# Fitting a helical minibinder to a Yippee domain

A phenylalanine in a loop was the most distinctive residue of the binding site on this Yippee domain-containing protein from Lamiales. Nearby, β-strands presented a hydrophobic patch bordered by histidines. The starting design was a helical minibinder of 89 residues.

Target sequence: METTTLVRFDQNEDASFYLCRQCKTHVALQQELLHKIVHNHHGLFNNMVNVALGQNYAVVTDQITATASCINCNSNFGAKFISLKFETPAIKAGRFMIDMTNLLLWKGNRLVYAHTEEPVQNA

Starting binder sequence: SEEEERRERRAEELEEKAIELAERRFGGSPGYRELMEFMHSVADRYPEYPSVRRYIENPDLSEEEEEEIAEELLTDLIVEFLLEQMRKQ

Here is the predicted structure of the unmutated complex.
């Protein structure tokens, strides 16, 4: 058994979700984004799908993350909080800190870059 | 350069203070005054943050609204600190 079944969201005009910028694998419903940090283009996500976790890292004493990447193409998204010394309303174990420049967003009828919401154009 | 290194060290120290304050705040300890003292102490350094801008531009905020803005700033600074530490490996 080596086939990985990817989660797919319905792509209809009421749907909004994030995709991997590189391979367009679906990665999170829009409502999973809890907090966006505009100046560094990162987002805090409550949950994600189709994400592979790497090895745990101790960032500082008692704060541990794992790298988070696209399960389909291995594009690096950022990190998942594994263990935290303390939690905030937005920063909790199990949540993700994601570089949104590596994501696209489907907004019901169009595809946009996740961090700017500008339309994706043919290259 | 030595000047760039000094600026980075000072920024890192402020972010570490933000982590320490956040730990106490979300553990239920610091009240409004201490939180606002921190907000004022770092506002000049982070004027581009939307939370800081909202604080400066809105003189009639309630105490609760000011605390929510300050907690948003703490969240942003925690993320900056974590990203910086991850870059240092």
């Amino acid at each position: 058994m080596e086939t990985t079944t990817l989660v797919r969201f319905d792509q209809n005009e009421d749907a909004s979700f994030y995709l991997c910028r590189q391979c367009k694998t679906h990665v999170a419903l829009q409502q999973e984004l809890l907090h966006k940090i505009v100046h560094n283009h990162h987002g805090l996500f409550n949950n994600m799908v189709n994400v592979a976790l790497g090895q745990n890292y101790a960032v500082v004493t008692d704060q541990i993350t794992a790298t988070a990447s696209c399960i389909n193409c291995n594009s690096n998204f950022g990190a998942k909080f594994i263990s935290l010394k303390f939690e905030t309303p937005a920063i909790k174990a199990g949540r993700f800190m994601i570089d949104m420049t590596n994501l696209l967003l489907w907004k019901g009828n169009r595809l946009v870059y996740a961090h700017t919401e500008e339309p994706v154009q043919n290259a | 350069s030595e000047e760039e290194e000094r600026r980075e060290r000072r920024a890192e120290e402020l972010e570490e203070k933000a982590i320490e304050l956040a730990e106490r705040r979300f553990g239920g300890s610091p009240g409004y005054r201490e939180l606002m003292e921190f907000m004022h102490s770092v506002a000049d350094r982070y004027p581009e943050y939307p939370s800081v801008r909202r604080y400066i531009e809105n003189p009639d905020l309630s105490e609760e609204e000011e605390e929510e803005i300050a907690e948003e700033l703490l969240t942003d600074l925690i993320v900056e600190f974590l990203l910086e530490q991850m870059r240092k490996q």

All structures and binding outcomes here were computational estimates, and none was measured.

In the starting model, binder helix 1 met target Phe86 through Ile19, Ala22 and Glu23. Binder helix 4 supplied most of the interface, laying Ile78, Val79, Leu82 and Leu83 against the target's loop and strands. Each round applied a pair of swaps to the parent, the best binder so far, so every outcome belonged to the pair.

## Round 1: Phe26Asp/Leu83Gln

Phe26Asp/Leu83Gln was predicted to be very harmful. In the parent, binder Phe26 rested on target Thr88 and Pro89, and binder Leu83 on target His42 and Met97. The variant could not be placed reliably, perhaps because polar side chains had replaced hydrophobic packing on both helices. The pair was discarded.

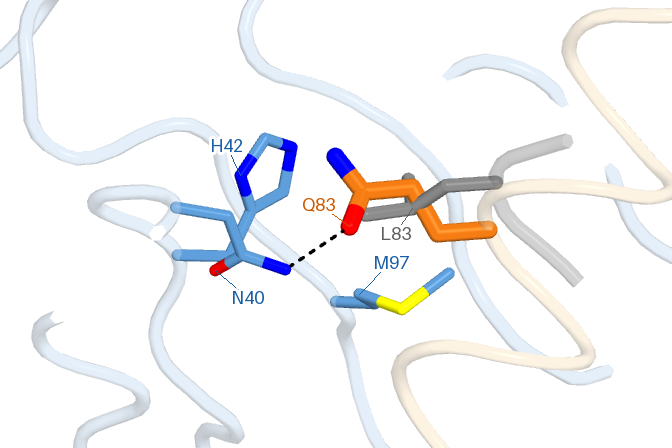
Leu83Gln is shown near target Asn40, His42 and Met97, with the old side chain gray, the new one orange and target residues blue. Here and below, any dashes link polar atoms that lie close in one sampled model; the text counts only contacts that most of the models share.

## Round 2: Glu23Ala/Leu83Tyr

Glu23Ala/Leu83Tyr gave a much poorer predicted binder and was dropped. Alanine could not keep the salt bridge from binder Glu23 to target Lys85, and tyrosine may have been too bulky for leucine's place against target His42 and Met97. No trustworthy complex emerged to test either idea.

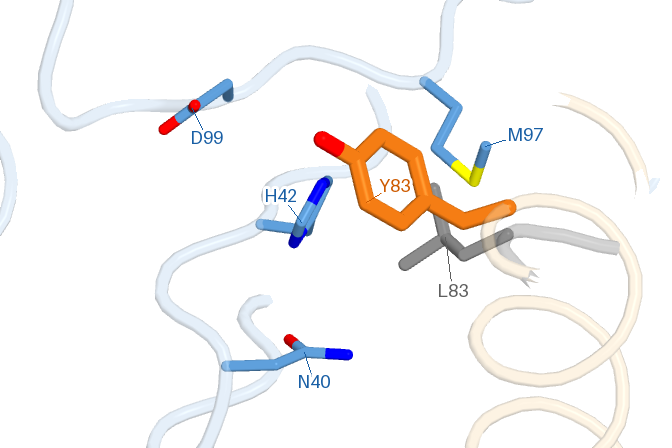
Leu83Tyr is shown with target Asn40, His42, Met97 and Asp99.

## Round 3: Val79Met/Gln85Val

Val79Met/Gln85Val was expected to reduce affinity. Binder Met79 kept valine's contacts with target Ile37, Leu44 and Met97 and added Ile91, while binder Val85 still touched target Val59 and Val60. Elsewhere, binder Glu48 gained a hydrogen bond to target His39, and the salt bridge to target Lys85 disappeared. Flexible methionine may have fitted the patch less well than compact valine, despite reaching farther. The parent was retained.

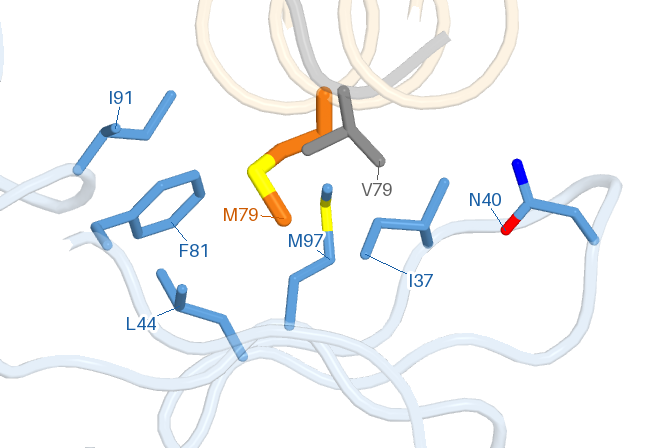
Val79Met is shown among target Ile37, Leu44, Ile91 and Met97.

## Round 4: Glu80Leu/Gln85Trp

Glu80Leu/Gln85Trp was far inferior by the score and was set aside. Binder Glu80 had hydrogen-bonded to target His39 and Asn40, which a leucine side chain could not do. Tryptophan added considerable bulk where binder Gln85 had met target Val59 and Val60. Either change might have explained why no reliable binding arrangement was found.

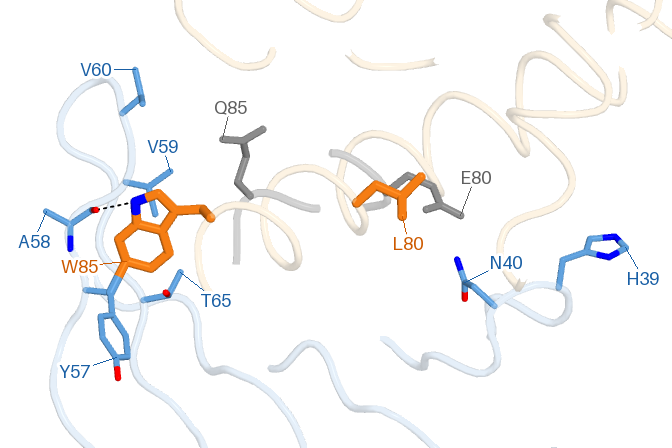
Glu80Leu and Gln85Trp are shown with target His39, Asn40, Tyr57, Val59 and Val60.

## Round 5: Glu23Gln/Glu72Gln

With Glu23Gln/Glu72Gln, the design was expected to be a weaker binder. Both swaps removed a negative charge with little change in shape. Binder Gln23 stayed on target Phe86 but lost Lys85, whereas binder Gln72 still lay against target His35. Altered electrostatics may have mattered in this pose, although neither position could be singled out. Neither swap was kept.

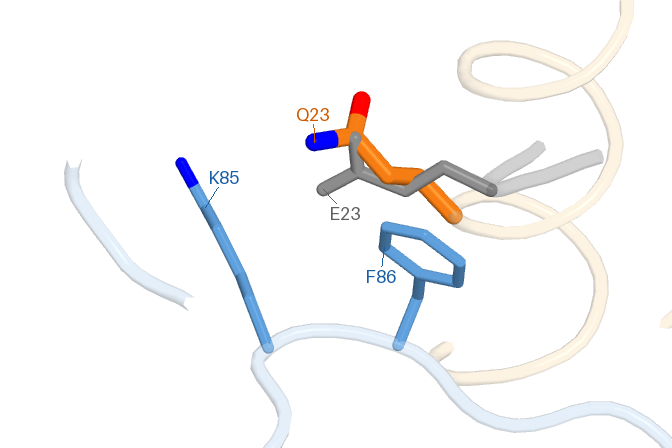
Glu23Gln is shown beside target Lys85 and Phe86.

## Round 6: Ala22Lys/Thr75Asn

Ala22Lys/Thr75Asn was predicted to be harmful. Binder Asn75 traded threonine's packing against target Ile91 for a hydrogen bond to target Thr88. Binder positions 19, 22 and 23 all left target Phe86, although binder Phe26 now reached it, and the salt bridge broke. A long, charged lysine in place of alanine may have unsettled helix 1. The starting design remained the parent.

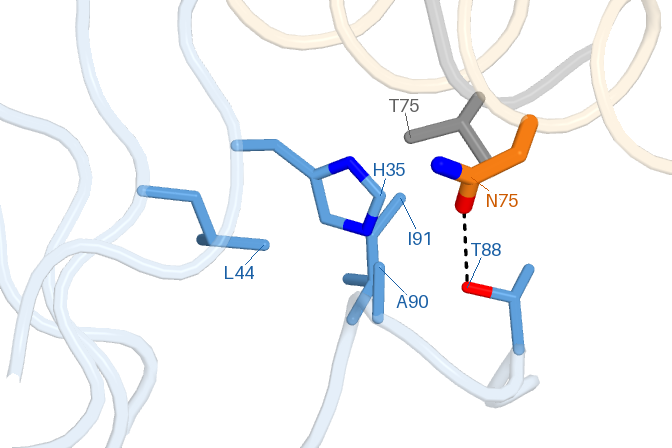
Thr75Asn is shown with target His35, Thr88 and Ile91.

## Round 7: Lys17Met/Phe26Tyr

Lys17Met/Phe26Tyr was expected to enhance affinity. Binder position 17 made no lasting target contact before or after. Binder Tyr26 lay against target Lys85, whereas phenylalanine had touched target Thr88 and Pro89. Binder Gly27 and Ser29 gained hydrogen bonds to the target backbone at Lys85 and Glu87, respectively, and binder Glu71 met target Pro89.

This new fit along the loop plausibly outweighed the loss of binder Glu23's salt bridge, which evidently was not essential. Both swaps were carried into the new parent.

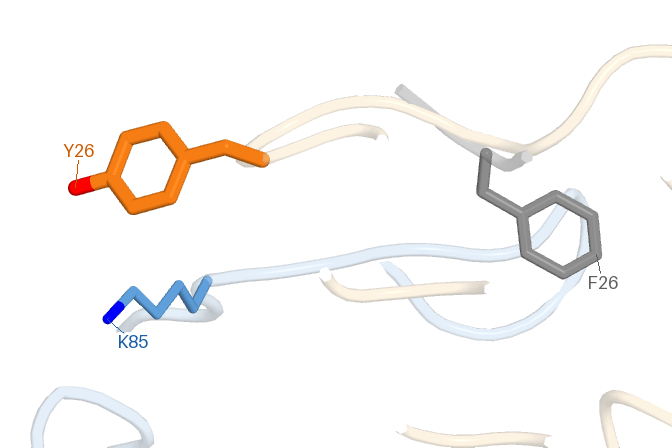
Phe26Tyr is shown beside target Lys85, with the old binder superimposed on the new pose.

## Round 8: Glu23Asp/Pro30Ser

Glu23Asp/Pro30Ser gave a much better predicted binder. The shorter binder Asp23 gave up glutamate's contact with target Phe86, while binder Ser30 reached target Thr61, where proline had made no stable contact. Binder Tyr26 and Leu35 now packed against target Phe86 as binder Ala22 withdrew. The hydrogen bonds from binder Gly27 and Ser29 vanished, but the tyrosine gained one to the backbone of target Glu87.

Removing a rigid proline may have let the binder settle differently around the target loop, though shortening the acid could also have contributed. This variant became the parent.

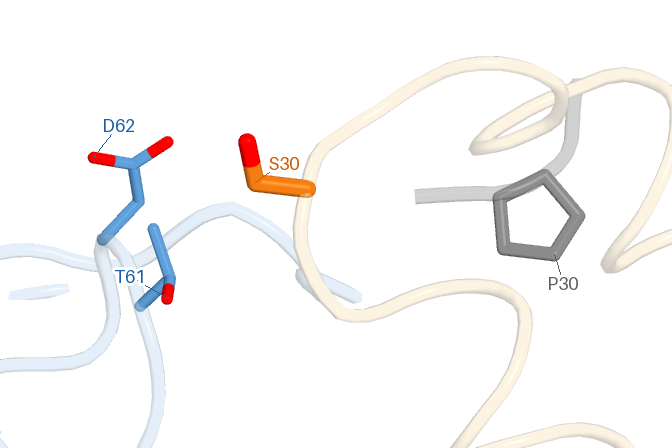
Pro30Ser is shown near target Thr61 and Asp62, with the old binder superimposed on the new pose.

## Round 9: Glu80Asp/Leu83Asp

Glu80Asp/Leu83Asp was expected to reduce affinity sharply and was rejected. Binder Glu80 had leaned on target His39, and binder Leu83 on target His42 and Met97. The variant had no dependable placement. Putting a carboxylate against methionine was probably costly, and the shorter acid at binder position 80 may have lacked reach.

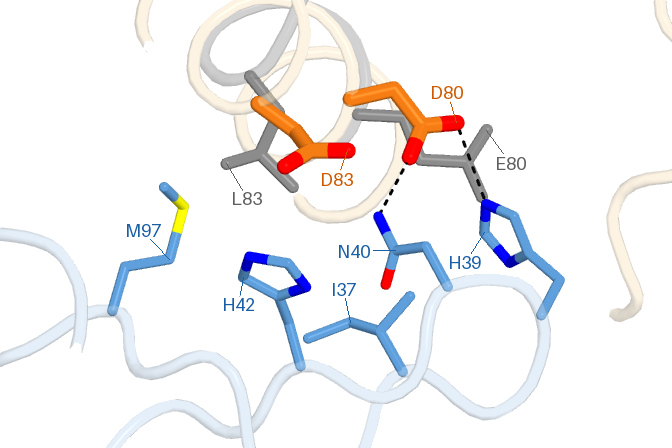
Glu80Asp and Leu83Asp are shown with target His39, Asn40, His42 and Met97.

## Round 10: Leu82Ile/Gln85Met

Leu82Ile/Gln85Met was markedly inferior by the score. Binder Ile82 kept leucine's contact with target Phe81 but exchanged target Gln63 for Met97. Binder Met85 touched target Val60 as well as Val59. Farther away, binder Tyr26 lost target Lys85, and binder Ser30 lost target Thr61. Reshaping the face of helix 4 may therefore have shifted the rest of the binder. The parent stood.

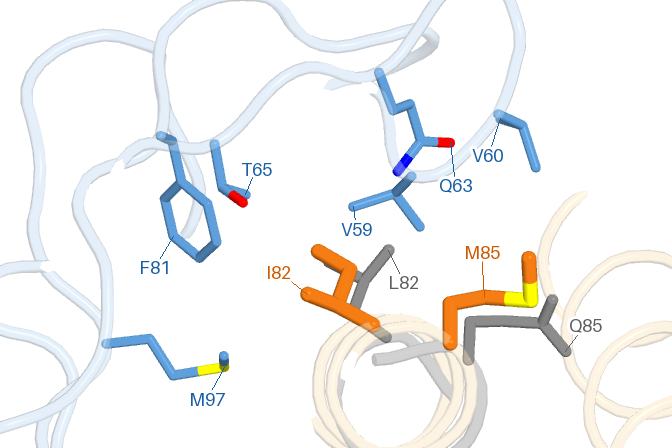
Leu82Ile and Gln85Met are shown with target Val59, Val60, Gln63, Phe81 and Met97.

## Round 11: Glu3Lys/Pro50Ala

Glu3Lys/Pro50Ala was predicted to be strongly harmful and was not kept. Binder position 3 had no persistent target contact with either charge. Binder Ala50 lost proline's packing against target Val38, and binder Tyr26 lost its hold on target Lys85, Phe86 and Glu87, although contacts formed with target Thr88 and Asn40. Proline may have helped set the binder's orientation, but the local change did not readily explain the distant losses.

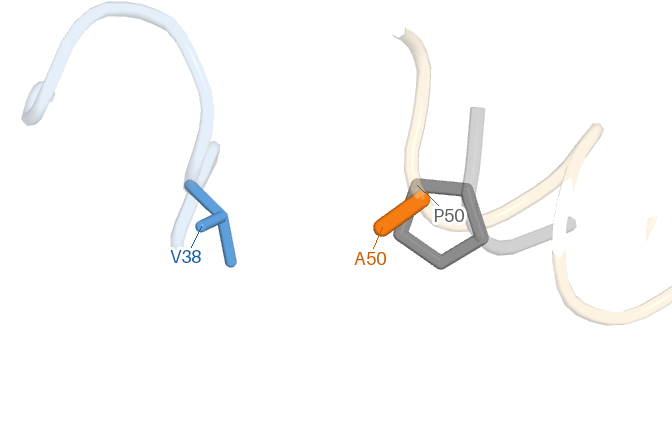
Pro50Ala is shown beside target Val38.

## Round 12: Glu72Tyr/Leu83Gln

The Glu72Tyr/Leu83Gln variant was expected to be a far weaker binder. Binder Tyr72 packed against target His35, which glutamate had only grazed. Binder Gln83 hydrogen-bonded to target Asn40 and His42 but lost Met97, and contacts with target Lys85, Thr61 and Gln63 also disappeared. The new polar bonds apparently did not repay the lost packing, and the parent stayed.

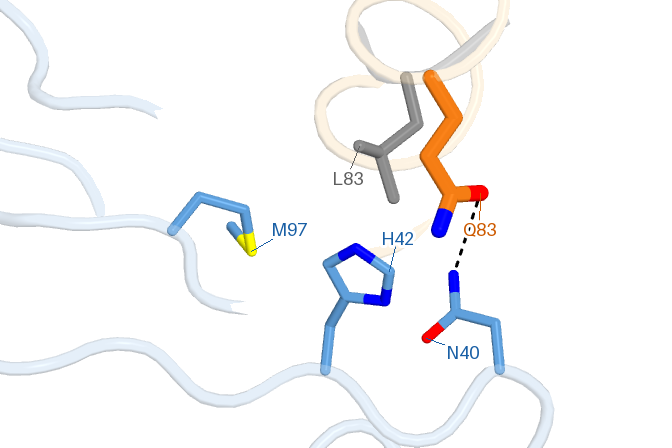
Leu83Gln is shown with target Asn40, His42 and Met97.

## Round 13: Tyr26Ala/Val79Thr

Tyr26Ala/Val79Thr produced a much poorer predicted binder. Binder Ala26 still touched target Phe86 but lost target Lys85 and the hydrogen bond to Glu87. Binder Thr79 kept target Ile37 and Met97 but lost Leu44 and Ile91, perhaps because its hydroxyl suited the nonpolar patch badly. Binder Ile19, Ala22 and Asp23 resumed contacts like those at the start, including the salt bridge, without rescuing the design. The pair was discarded.

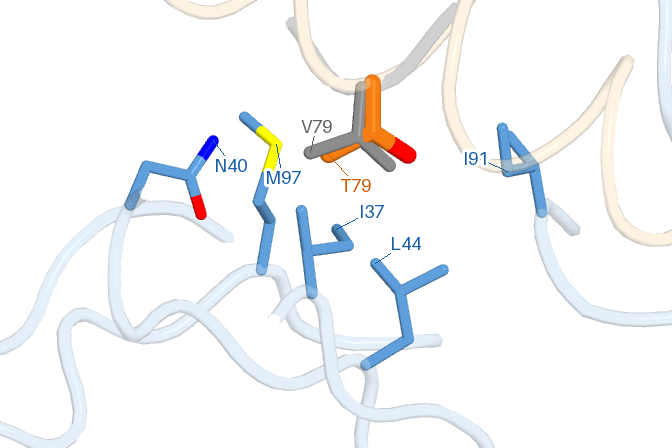
Val79Thr is shown among target Ile37, Leu44, Ile91 and Met97.

## Round 14: Arg25Met/Ile78Val

Arg25Met/Ile78Val was expected to reduce affinity greatly. Binder Arg25 had merely brushed target Glu87, Thr88 and Pro89, and methionine made no steady contact. Binder Val78, a carbon smaller than isoleucine, kept target Ile91 but lost Phe86. Binder Tyr26 also lost its hydrogen bond, suggesting a looser fit around the whole target loop. The parent was unchanged.

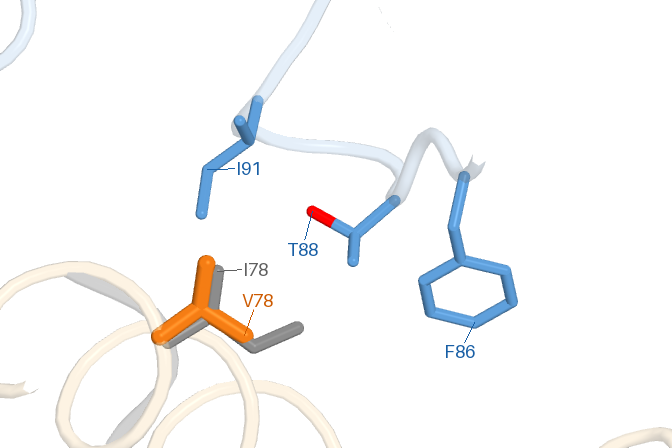
Ile78Val is shown with target Phe86, Thr88 and Ile91.

## Round 15: Leu74Tyr/Leu83Gln

By the score, Leu74Tyr/Leu83Gln was far inferior, and it was dropped. Binder Tyr74 reached target Thr88, where leucine had lacked a stable partner. Binder Gln83 again hydrogen-bonded to target Asn40 and His42, this time retaining Met97. Binder Leu82 lost target Gln63, and binder Gln89 lost its hydrogen bond to target Tyr57. Every pair that replaced binder Leu83 had fared badly, suggesting a preference for leucine's shape and nonpolar character.

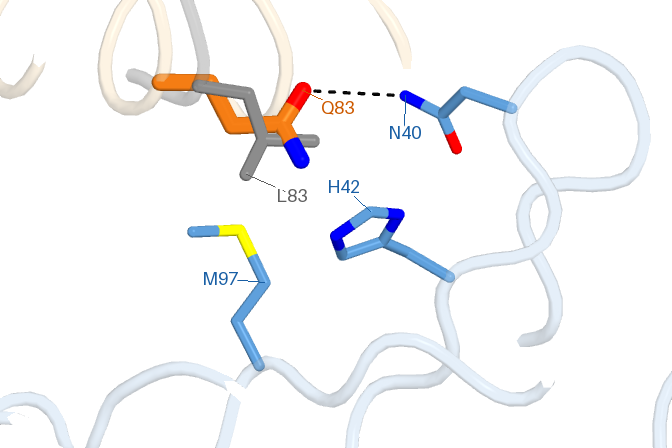
Leu83Gln is shown beside target Asn40, His42 and Met97.

## Round 16: Glu71Met/Met86Phe

Glu71Met/Met86Phe was predicted to be highly harmful. Binder Met71 preserved the contact with target Pro89, but the new phenylalanine at binder position 86 met target Thr67 instead of Val59. Binder Tyr26 lost its hydrogen bond, and binder Ser30 and Leu35 left target Thr61 and Phe86, respectively. The rigid ring may have displaced the binder where methionine could adapt. Neither swap was adopted.

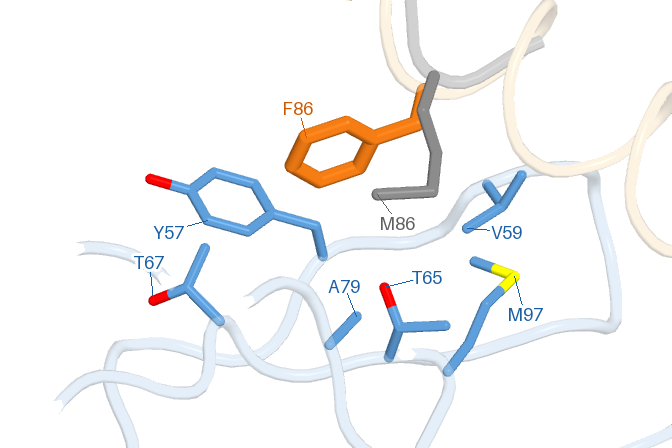
Met86Phe is shown with target Tyr57, Val59, Thr67 and Ala79.

## The resulting design

The best design came from round 8 and carried Lys17Met/Glu23Asp/Phe26Tyr/Pro30Ser. It was a far better predicted binder than the start, with a confidently modelled interface.

Final binder sequence: SEEEERRERRAEELEEMAIELADRRYGGSSGYRELMEFMHSVADRYPEYPSVRRYIENPDLSEEEEEEIAEELLTDLIVEFLLEQMRKQ

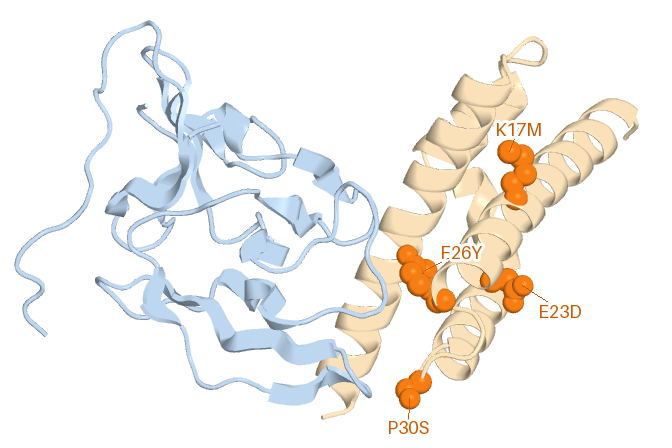
The final complex is shown with the target pale blue, the binder pale orange and side chains that differ from the start as orange spheres.

## What this target wanted from a binder

The predictions favored closely fitted aliphatic side chains on binder helix 4: Ile78 against target Phe86 and Ile91; Val79 against target Ile37, Leu44, Ile91 and Met97; Leu82 against target Gln63 and Phe81; and Leu83 against target His42 and Met97. At the edges, polar binder Thr75, Asp76 and Glu80 met target Thr88, His35 and His39, respectively. Binder Pro50 rested on target Val38, and binder Gln85 and Met86 on target Val59.

Around target Phe86, they favored a tyrosine at binder position 26 that could both pack and hydrogen-bond to the loop backbone, supported by binder Leu35 and by a small binder Ser30 against target Thr61. The salt bridge to target Lys85 was dispensable.

Because swaps came in pairs, individual preferences remained inferences. Within that limit, the predictions argued against polar or aromatic residues at binder position 83, longer or polar ones at 79, a smaller one at 78, altered branching at 82, hydrophobic ones at 85 and a ring at 86. An extra local contact was a poor guide when the fit around the target's Phe86 loop loosened.